Scientist: The target is a DUF3574 domain-containing protein from Burkholderiales, possibly just one domain of it: MQLMSNVRRRRNKMPRYLLAIFAFAAITQSGCAIHGQARCPSGEQASTNELTYFGTAKPGGVVSPEEWASYLAKSVTPRFPAGLSVWPAAGQWQSAQGSIVKEASFVLSLVYTPSEANEVAIRALVSEYKLQFQQEAVLRVKSHVCVSL

The starting design is a 75-residue minibinder: FRPMSENGNLKYQEELFKREREQAKDPELAKKVFDLLAEGKEDEAREIHKKNPDKLLGISPTFIELYIEFLKRKA

Here is the predicted structure of the unmutated complex.
């Protein structure tokens, strides 16, 4: 995984929107559901933080701020209405010919309880981005986290 | 991260549509919806889609619109 650090955007303050919905009935906090999942202190919910990295280069140009906003509104928020965080990033890698390639990107962060429905939802929003903006790959990175509200 | 963004290839997009309908909870119903769209029977396809949200989980109204636009580019 490569982190992009060459970002010109300065408005990266979106974490509060992740807080909306993780209230649960008194479900016990046994860590038995999934091997390797981080154990959470009492009062914290074991969850997944998914970071999804979206490149903005496309045939004939780049994904505009308006296109990105529309994608979030139509493809992401309806599937994860509890909230999302997004920040701009810069991607960089070495081509097969040895040159440095750079691309502006967006990182989408979603925090959710693992489920088949949520995996289908993540896969679907990624596929819609690929189809709309003619992308071959979107990097998905999952972390096991403990969440409190 | 290193996205692959140079592909305007209709063949690659066709494979993405195929993969998503095959991964639907009811792949035969998903195929029926896509076949109706390809036949120009949009109203019938949309009614089936609207009535079967659980069987077609992962295939959103946005996904339907993207397929319709793809079909126009293939024509």
């Amino acid at each position: 995984m490569q982190l992009m650090s060459n970002v010109r955007r300065r408005r990266n303050k979106m974490p509060r929107y992740l807080l909306a919905i993780f209230a649960f009935a008194a479900i016990t906090q046994s860590g038995c559901a999934i091997h390797g999942q981080a154990r959470c202190p009492s009062g914290e919910q074991a969850s997944t933080n998914e970071l999804t990295y979206f490149g903005t280069a496309k045939p004939g140009g780049v994904v505009s701020p308006e296109e990105w906003a529309s994608y979030l509104a139509k493809s992401v928020t309806p599937r994860f209405p509890a909230g999302l965080s997004v920040w701009p990033a810069a991607g960089q890698w070495q081509s097969a010919q040895g040159s440095i390639v750079k691309e502006a990107s967006f990182v989408l962060s979603l925090v959710y309880t693992p489920s088949e429905a949520n995996e289908v939802a993540i896969r679907a929003l990624v596929s819609e981005y690929k189809l709309q903006f003619q992308q071959e790959a979107v990097l998905r990175v999952k972390s096991h986290v403990c969440v409190s509200l | 991260f290193r996205p692959m963004s140079e592909n305007g290839n209709l063949k690659y997009q066709e494979e993405l549509f195929k993969r998503e309908r095959e991964q639907a909870k009811d792949p035969e119903l998903a195929k029926k919806v896509f076949d109706l769209l390809a036949e120009g029977k949009e109203d019938e396809a949309r009614e089936i889609h609207k009535k079967n949200p659980d069987k077609l989980l992962g295939i959103s109204p946005t996904f339907i619109e993207l397929y319709i636009e793809f079909l126009k580019r293939k024509a």

Where do they meet?

Colleague: All structures and binding outcomes here come from computation, not experiment. The site centres on a target helix carrying Val120, Arg123, Ser127, Glu128, Lys130 and Leu131, a mix of greasy and polar side chains. The binder covers it with its first and fourth helices and a loop, while its N-terminal tail reaches the target's Tyr53, Trp93 and Glu136.

Scientist: Taking the start as the working design, what do the binder edits Arg2→Gln and Phe17→Tyr do?

Colleague: Together they are predicted to diminish binding. Arg2, in the tail, lies against the target's Trp93, and Phe17, in the first helix, against its Leu131. Tyrosine's hydroxyl may suit that greasy contact poorly, but the variant has no reliable placement, and either edit could be responsible.

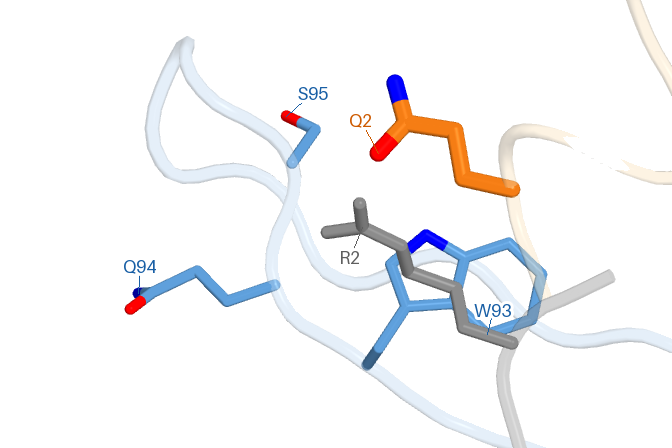
Arg2→Gln near target Trp93, Gln94 and Ser95, with the old side chain gray, the new one orange and target residues blue. Each close-up shows one of several predicted models, with close polar atoms joined by dashes; the text follows the consensus of the predictions, so the two can differ.

Scientist: What about Glu20→Ser, in the first helix?

Colleague: That is predicted to diminish binding. Glu20 forms a salt bridge with the target's Arg123 and a hydrogen bond with its Ser127. Serine is short and uncharged, so it probably cannot serve both partners, though the variant's position is uncertain.

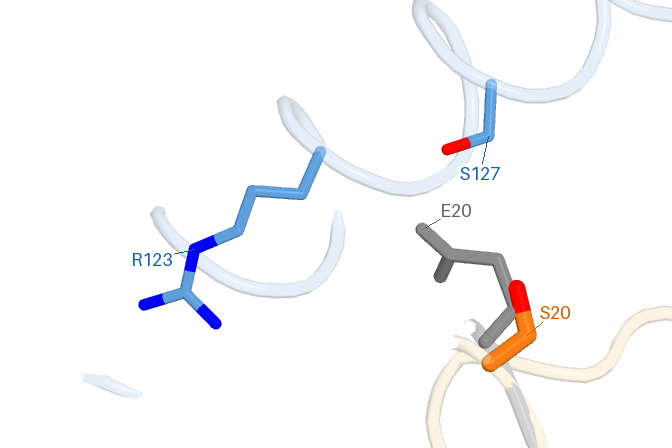
Glu20→Ser beside target Arg123 and Ser127.

Scientist: And Met4→Val, in the tail?

Colleague: Predicted binding is about the same, so Met4 stays. Either side chain rests against the target's Glu136, while the binder's Phe1 trades target Leu139 for Trp93. A smaller hydrophobic residue seems adequate here.

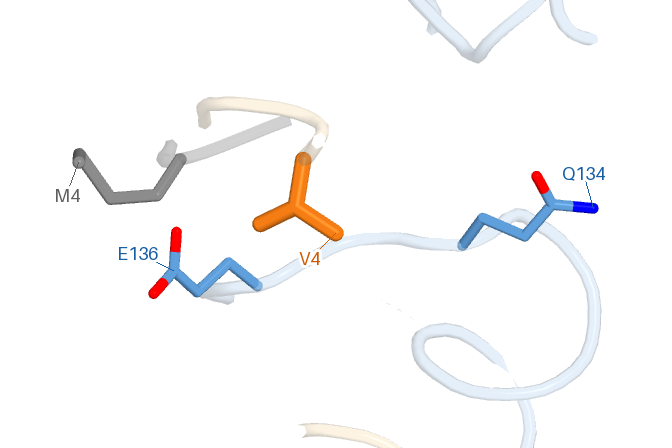
Met4→Val with target Gln134 and Glu136.

Scientist: How does Arg2→Glu with Glu20→Asn fare?

Colleague: The pair is predicted to diminish binding, and no dependable pose emerges. Glutamate reverses a positive charge that lay against the target's Trp93, and aromatic faces generally prefer cations. Neutral asparagine cannot keep the salt bridge to the target's Arg123. Either change could matter.

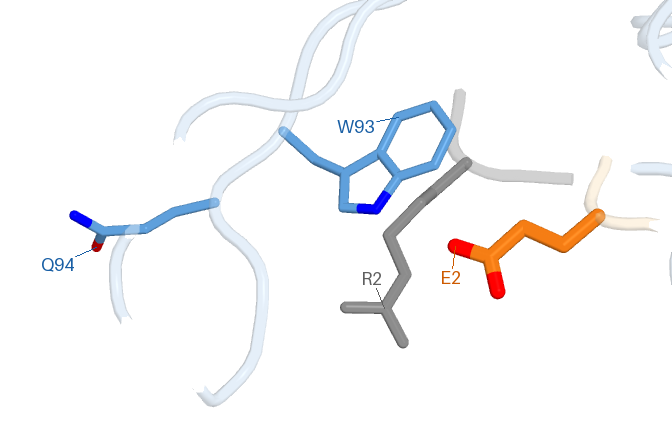
Arg2→Glu near target Trp93 and Gln94.

Scientist: Suppose the edits are Tyr12→Thr and Phe63→Tyr?

Colleague: They are expected to diminish binding. Tyr12, in the first helix, hydrogen-bonds to the backbone of target Glu136, while Phe63, in the fourth, covers target Glu128 and Leu131. Threonine shortens one side chain and tyrosine adds a hydroxyl to the other, but without a trustworthy pose the cause stays open.

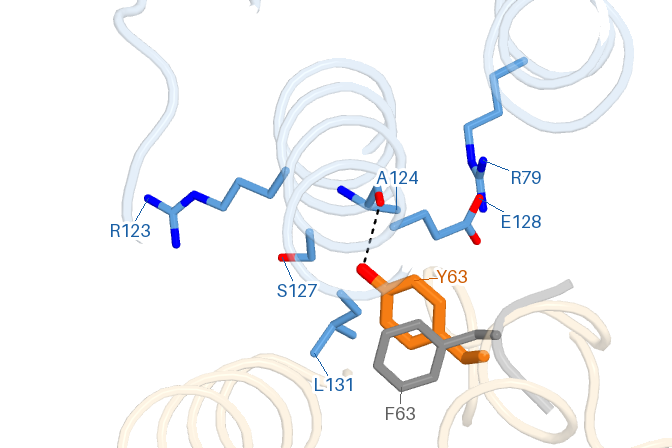
Phe63→Tyr among target Arg79, Arg123, Ala124, Ser127, Glu128 and Leu131.

Scientist: What comes of Glu20→Lys with Leu57→Pro?

Colleague: This variant is predicted to diminish binding sharply. Lysine would put a positive charge near the target's positive Arg123. Proline restricts the loop's backbone and removes a leucine that rests on target Val120. Both are plausible costs, though the complex cannot be modelled with confidence.

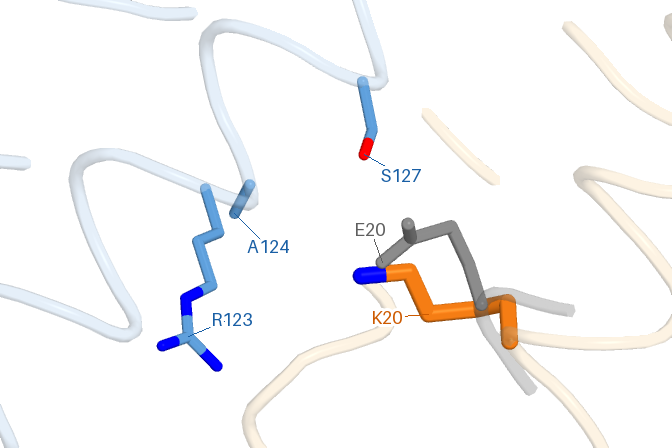
Glu20→Lys with target Arg123, Ala124 and Ser127.

Scientist: And Phe1→Met with Glu20→Leu?

Colleague: These edits greatly diminish predicted binding. The tail loses the ring that lies against target Tyr53 and Leu139, and leucine offers neither a charge for target Arg123 nor a side-chain hydrogen bond for Ser127. Where the new side chains settle is unclear.

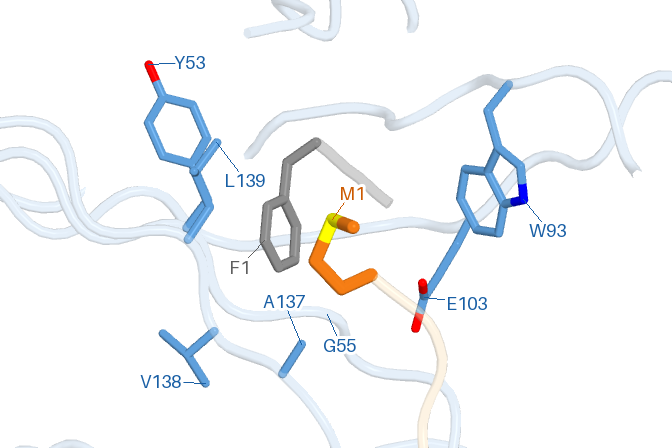
Phe1→Met amid target Tyr53, Gly55, Trp93, Glu103, Ala137, Val138 and Leu139.

Scientist: What about Ser5→Arg and Lys25→Tyr?

Colleague: They are predicted to diminish binding severely, leaving no credible pose. Both sit in binder loops, where Ser5 only grazes target Gln134 and Gln135, and Lys25 hardly reaches target Glu116. Such faint contacts do not explain so large a loss.

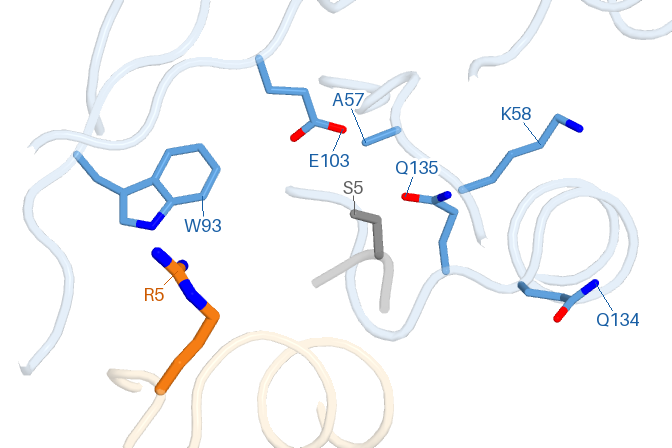
Ser5→Arg near target Ala57, Lys58, Trp93, Glu103, Gln134 and Gln135.

Scientist: What does Leu16→Ile do in the first helix?

Colleague: It is predicted to boost binding, and this variant becomes the working design. Leucine touches the target's Lys130 and Leu131; isoleucine keeps both and adds Ser127. The binder's Glu20 also settles against target Arg123, and its Leu66 against target Leu131. Moving the branch closer to the backbone apparently improves the fit without adding bulk.

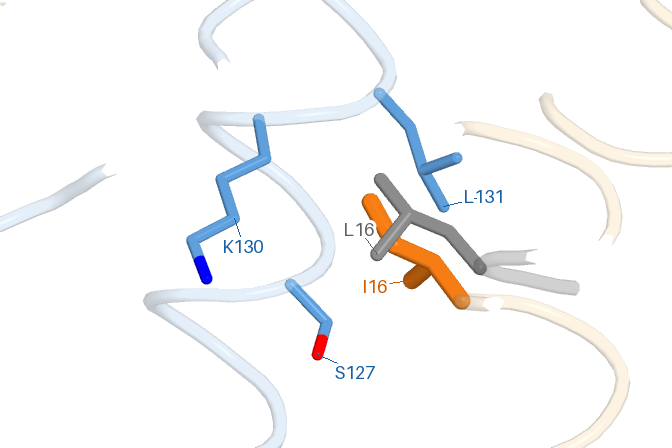
Leu16→Ile beside target Ser127, Lys130 and Leu131.

Scientist: And Asn9→Ser, in the same helix?

Colleague: It leaves predicted binding essentially unchanged and is not kept. Asn9 hydrogen-bonds to the target's Gln134, whereas serine finds no lasting partner and the binder shifts. That bond may be dispensable, or the shift may compensate.

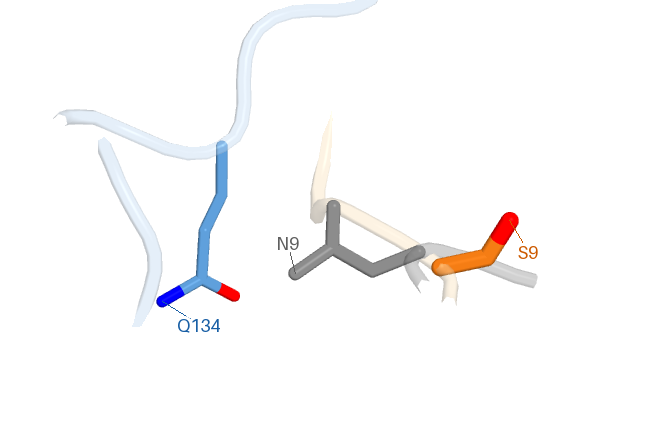
Asn9→Ser with target Gln134.

Scientist: How about Phe1→Met, Met4→Val and Gln13→Leu together?

Colleague: The combination is predicted to diminish binding. Met1 keeps phenylalanine's contacts with target Tyr53 and Trp93 and adds Gly91, but Val4 loses target Glu136. In the first helix, Leu13 touches target Leu131 and Gln134, yet cannot make glutamine's hydrogen bond to the Leu131 backbone. Losing that bond may contribute, though its effect is not isolated.

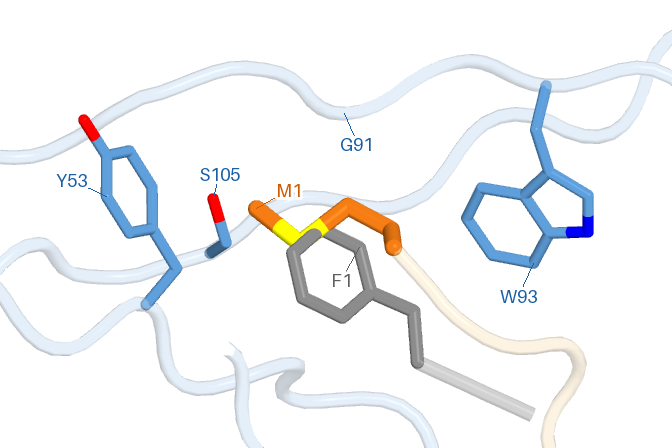
Phe1→Met among target Tyr53, Gly91, Trp93 and Ser105.

Scientist: What happens with Ser60→Gln?

Colleague: This single edit is predicted to diminish binding greatly. From the loop before the fourth helix, Ser60 hydrogen-bonds to the target's Arg79 and Glu128. Glutamine is polar too, but may be too long to make those bonds in the same space. There is no reliable pose to confirm that.

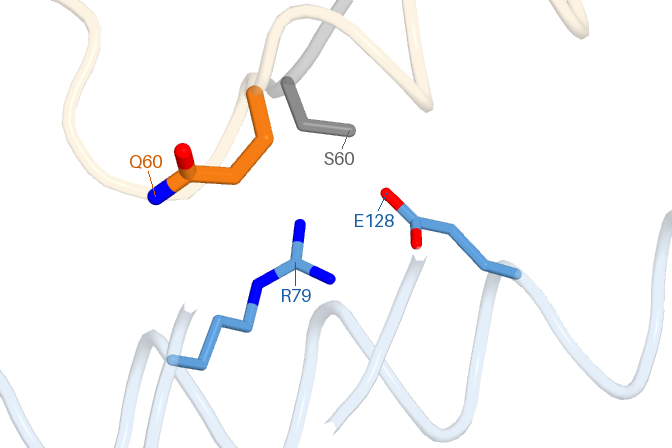
Ser60→Gln beside target Arg79 and Glu128.

Scientist: And Tyr12→Lys with Phe63→Met?

Colleague: They are predicted to boost binding, and both enter the working design. Lys12 gives up tyrosine's hydrogen bond and only brushes target Glu136, while Met63 lies on target Glu128 where phenylalanine lay on Leu131. Meanwhile the tail gains backbone-to-backbone hydrogen bonds, from binder Arg2 to target Glu136 and from binder Met4 to target Gln134. That strand-like pairing may explain the gain, but neither edit can take sole credit.

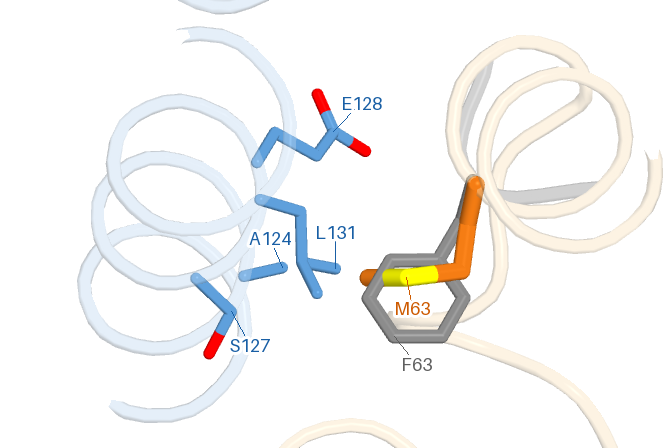
Phe63→Met with target Ala124, Ser127, Glu128 and Leu131.

Scientist: What does Ser60→Ala do?

Colleague: Alanine is predicted to diminish binding. It only skims the target's Arg79 and Glu128, lacking the hydroxyl that bonded to them. Taken with the glutamine variant, this suggests the position needs both small size and a hydrogen-bonding group.

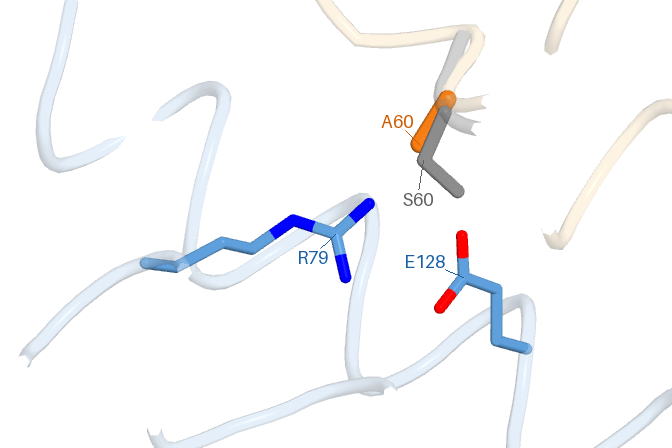
Ser60→Ala near target Arg79 and Glu128.

Scientist: How do Phe1→Met, Ser5→Lys and Glu20→Leu fare?

Colleague: They are expected to diminish binding steeply. Phe1 touches target Tyr53, Trp93 and Leu139 and pairs with the backbone of Ala137; methionine retains only Tyr53. Leu20 still meets target Ser127 but loses the hydrogen bond. Position 5 has no stable contact either way, and binder Arg2 lets go of target Trp93 and Glu136. The tail and first helix seem to suffer together.

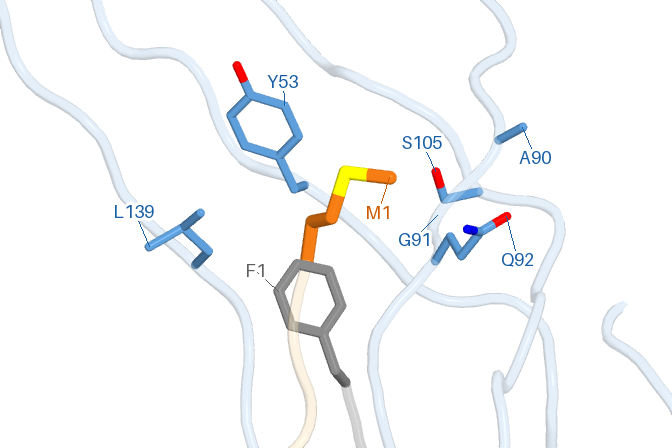
Phe1→Met with target Tyr53, Ala90, Gly91, Gln92, Ser105 and Leu139.

Scientist: What about Asn9→Ile and Thr62→Val?

Colleague: The pair is predicted to boost binding and is carried forward. Ile9 rests on target Gln134 without asparagine's hydrogen bond. In the fourth helix, Val62 keeps threonine's contact with target Glu128 and adds Lys74. Nonpolar groups may suit the carbon stems of these polar target residues, apparently enough to offset the tail's lost backbone bonds to target Glu136 and Ala137. Each edit's share is unknown.

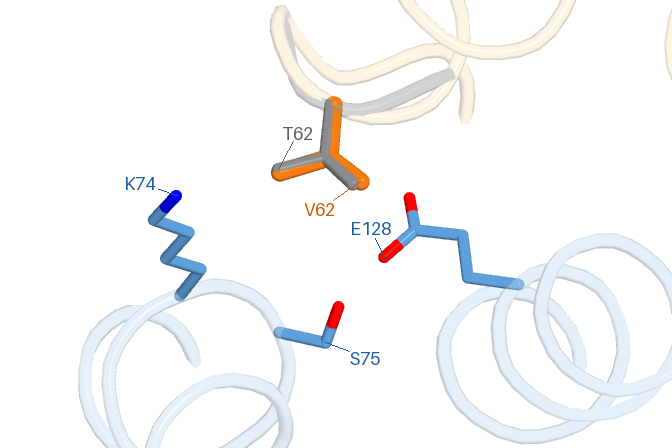
Thr62→Val beside target Lys74, Ser75 and Glu128.

Scientist: And Arg2→Gly, Pro3→Arg and Arg73→Lys?

Colleague: Together they boost predicted binding, so all join the working design. Arg2 has no steady partner by now, and glycine makes only glancing contact. Pro3 touches target Pro59, whereas Arg3 lies against target Trp93. The binder's Phe1 gains target Tyr53, Phe54 and Gly55. Position 73, in the fourth helix, merely grazes target Gln134 before and after. A more flexible tail may seat Phe1 better, but the edits cannot be separated.

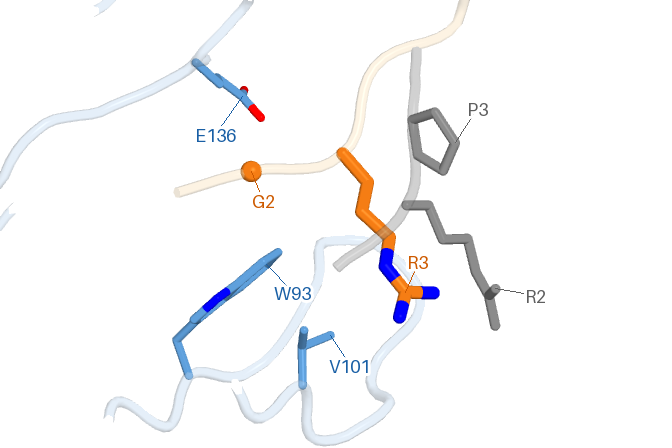
Pro3→Arg and Arg2→Gly near target Trp93, Val101 and Glu136.

Scientist: What follows from Glu20→Tyr, Gln23→Val and Leu57→Ala?

Colleague: This set is predicted to diminish binding heavily. Tyr20 keeps a hydrogen bond to target Ser127 but loses the salt bridge to Arg123. Further along the first helix, Val23 loses glutamine's hydrogen bond to that same arginine. Ala57 no longer reaches target Ala117 and Val120. This end of the target helix probably loses its polar and hydrophobic support at once.

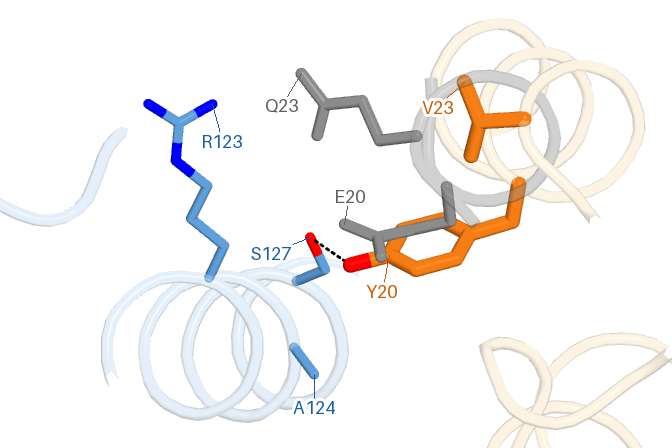
Glu20→Tyr and Gln23→Val with target Arg123, Ala124 and Ser127.

Scientist: And Leu57→Val alone?

Colleague: It is predicted to diminish binding, so leucine stays. Leucine spans the target's Ala117 and Val120, while valine scarcely reaches Val120. Despite some new contacts along the binder's helices, its Phe1 also loses target Phe54 and Gly55 and a backbone bond to Glu136. Reach seems to matter here as well as greasiness.

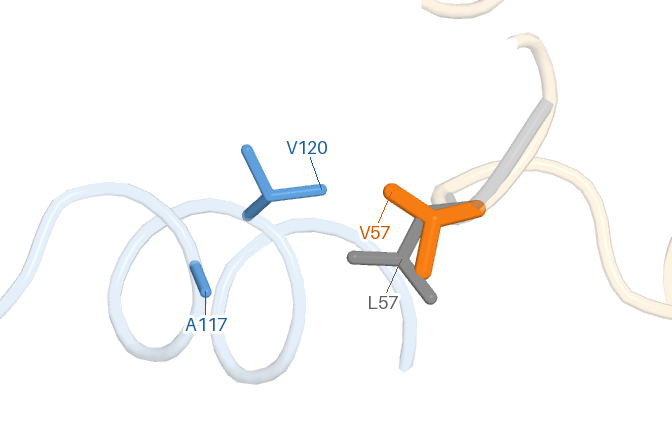
Leu57→Val beside target Ala117 and Val120.

Scientist: Which design comes out best overall?

Colleague: The one carrying Arg2→Gly, Pro3→Arg, Asn9→Ile, Tyr12→Lys, Leu16→Ile, Thr62→Val, Phe63→Met and Arg73→Lys. Together these are predicted to boost binding greatly over the start, with a confidently modelled interface. Its sequence is: FGRMSENGILKKQEEIFKREREQAKDPELAKKVFDLLAEGKEDEAREIHKKNPDKLLGISPVMIELYIEFLKKKA

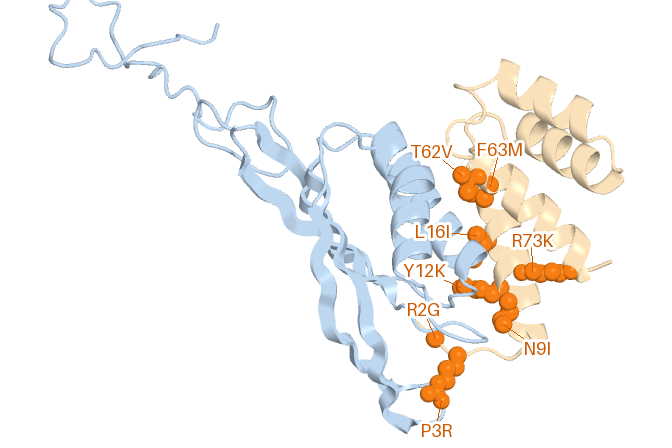
The whole final complex, with the target pale blue, the binder pale orange and side chains that differ from the start as orange spheres.

Scientist: So what does this target want from a binder?

Colleague: The predictions favor hydrophobic cover along the target helix, flanked by well-matched polar groups. The binder's Ile16, Phe17 and Leu66 gather around target Leu131, whose backbone accepts a hydrogen bond from binder Gln13. Single edits give the clearest guidance: branched isoleucine at 16, glutamate at 20 for target Arg123 and Ser127, leucine's reach at 57 for target Ala117 and Val120, and a small hydroxyl at 60 for target Glu128.

Combined edits suggest, less firmly, glutamine at 23 for target Arg123 and nonpolar side chains at 9, 62 and 63. They also favor a tail that sets an aromatic Phe1 against target Tyr53 and Trp93, lays Arg3 on that tryptophan and pairs its backbone with target Glu136 and Ala137.

The predictions argue against removing or reversing the charge at binder position 20, shortening 57, and lengthening 60 or stripping its hydroxyl. Giving up the ring at position 1 also looks unfavorable, though that edit only appears alongside others.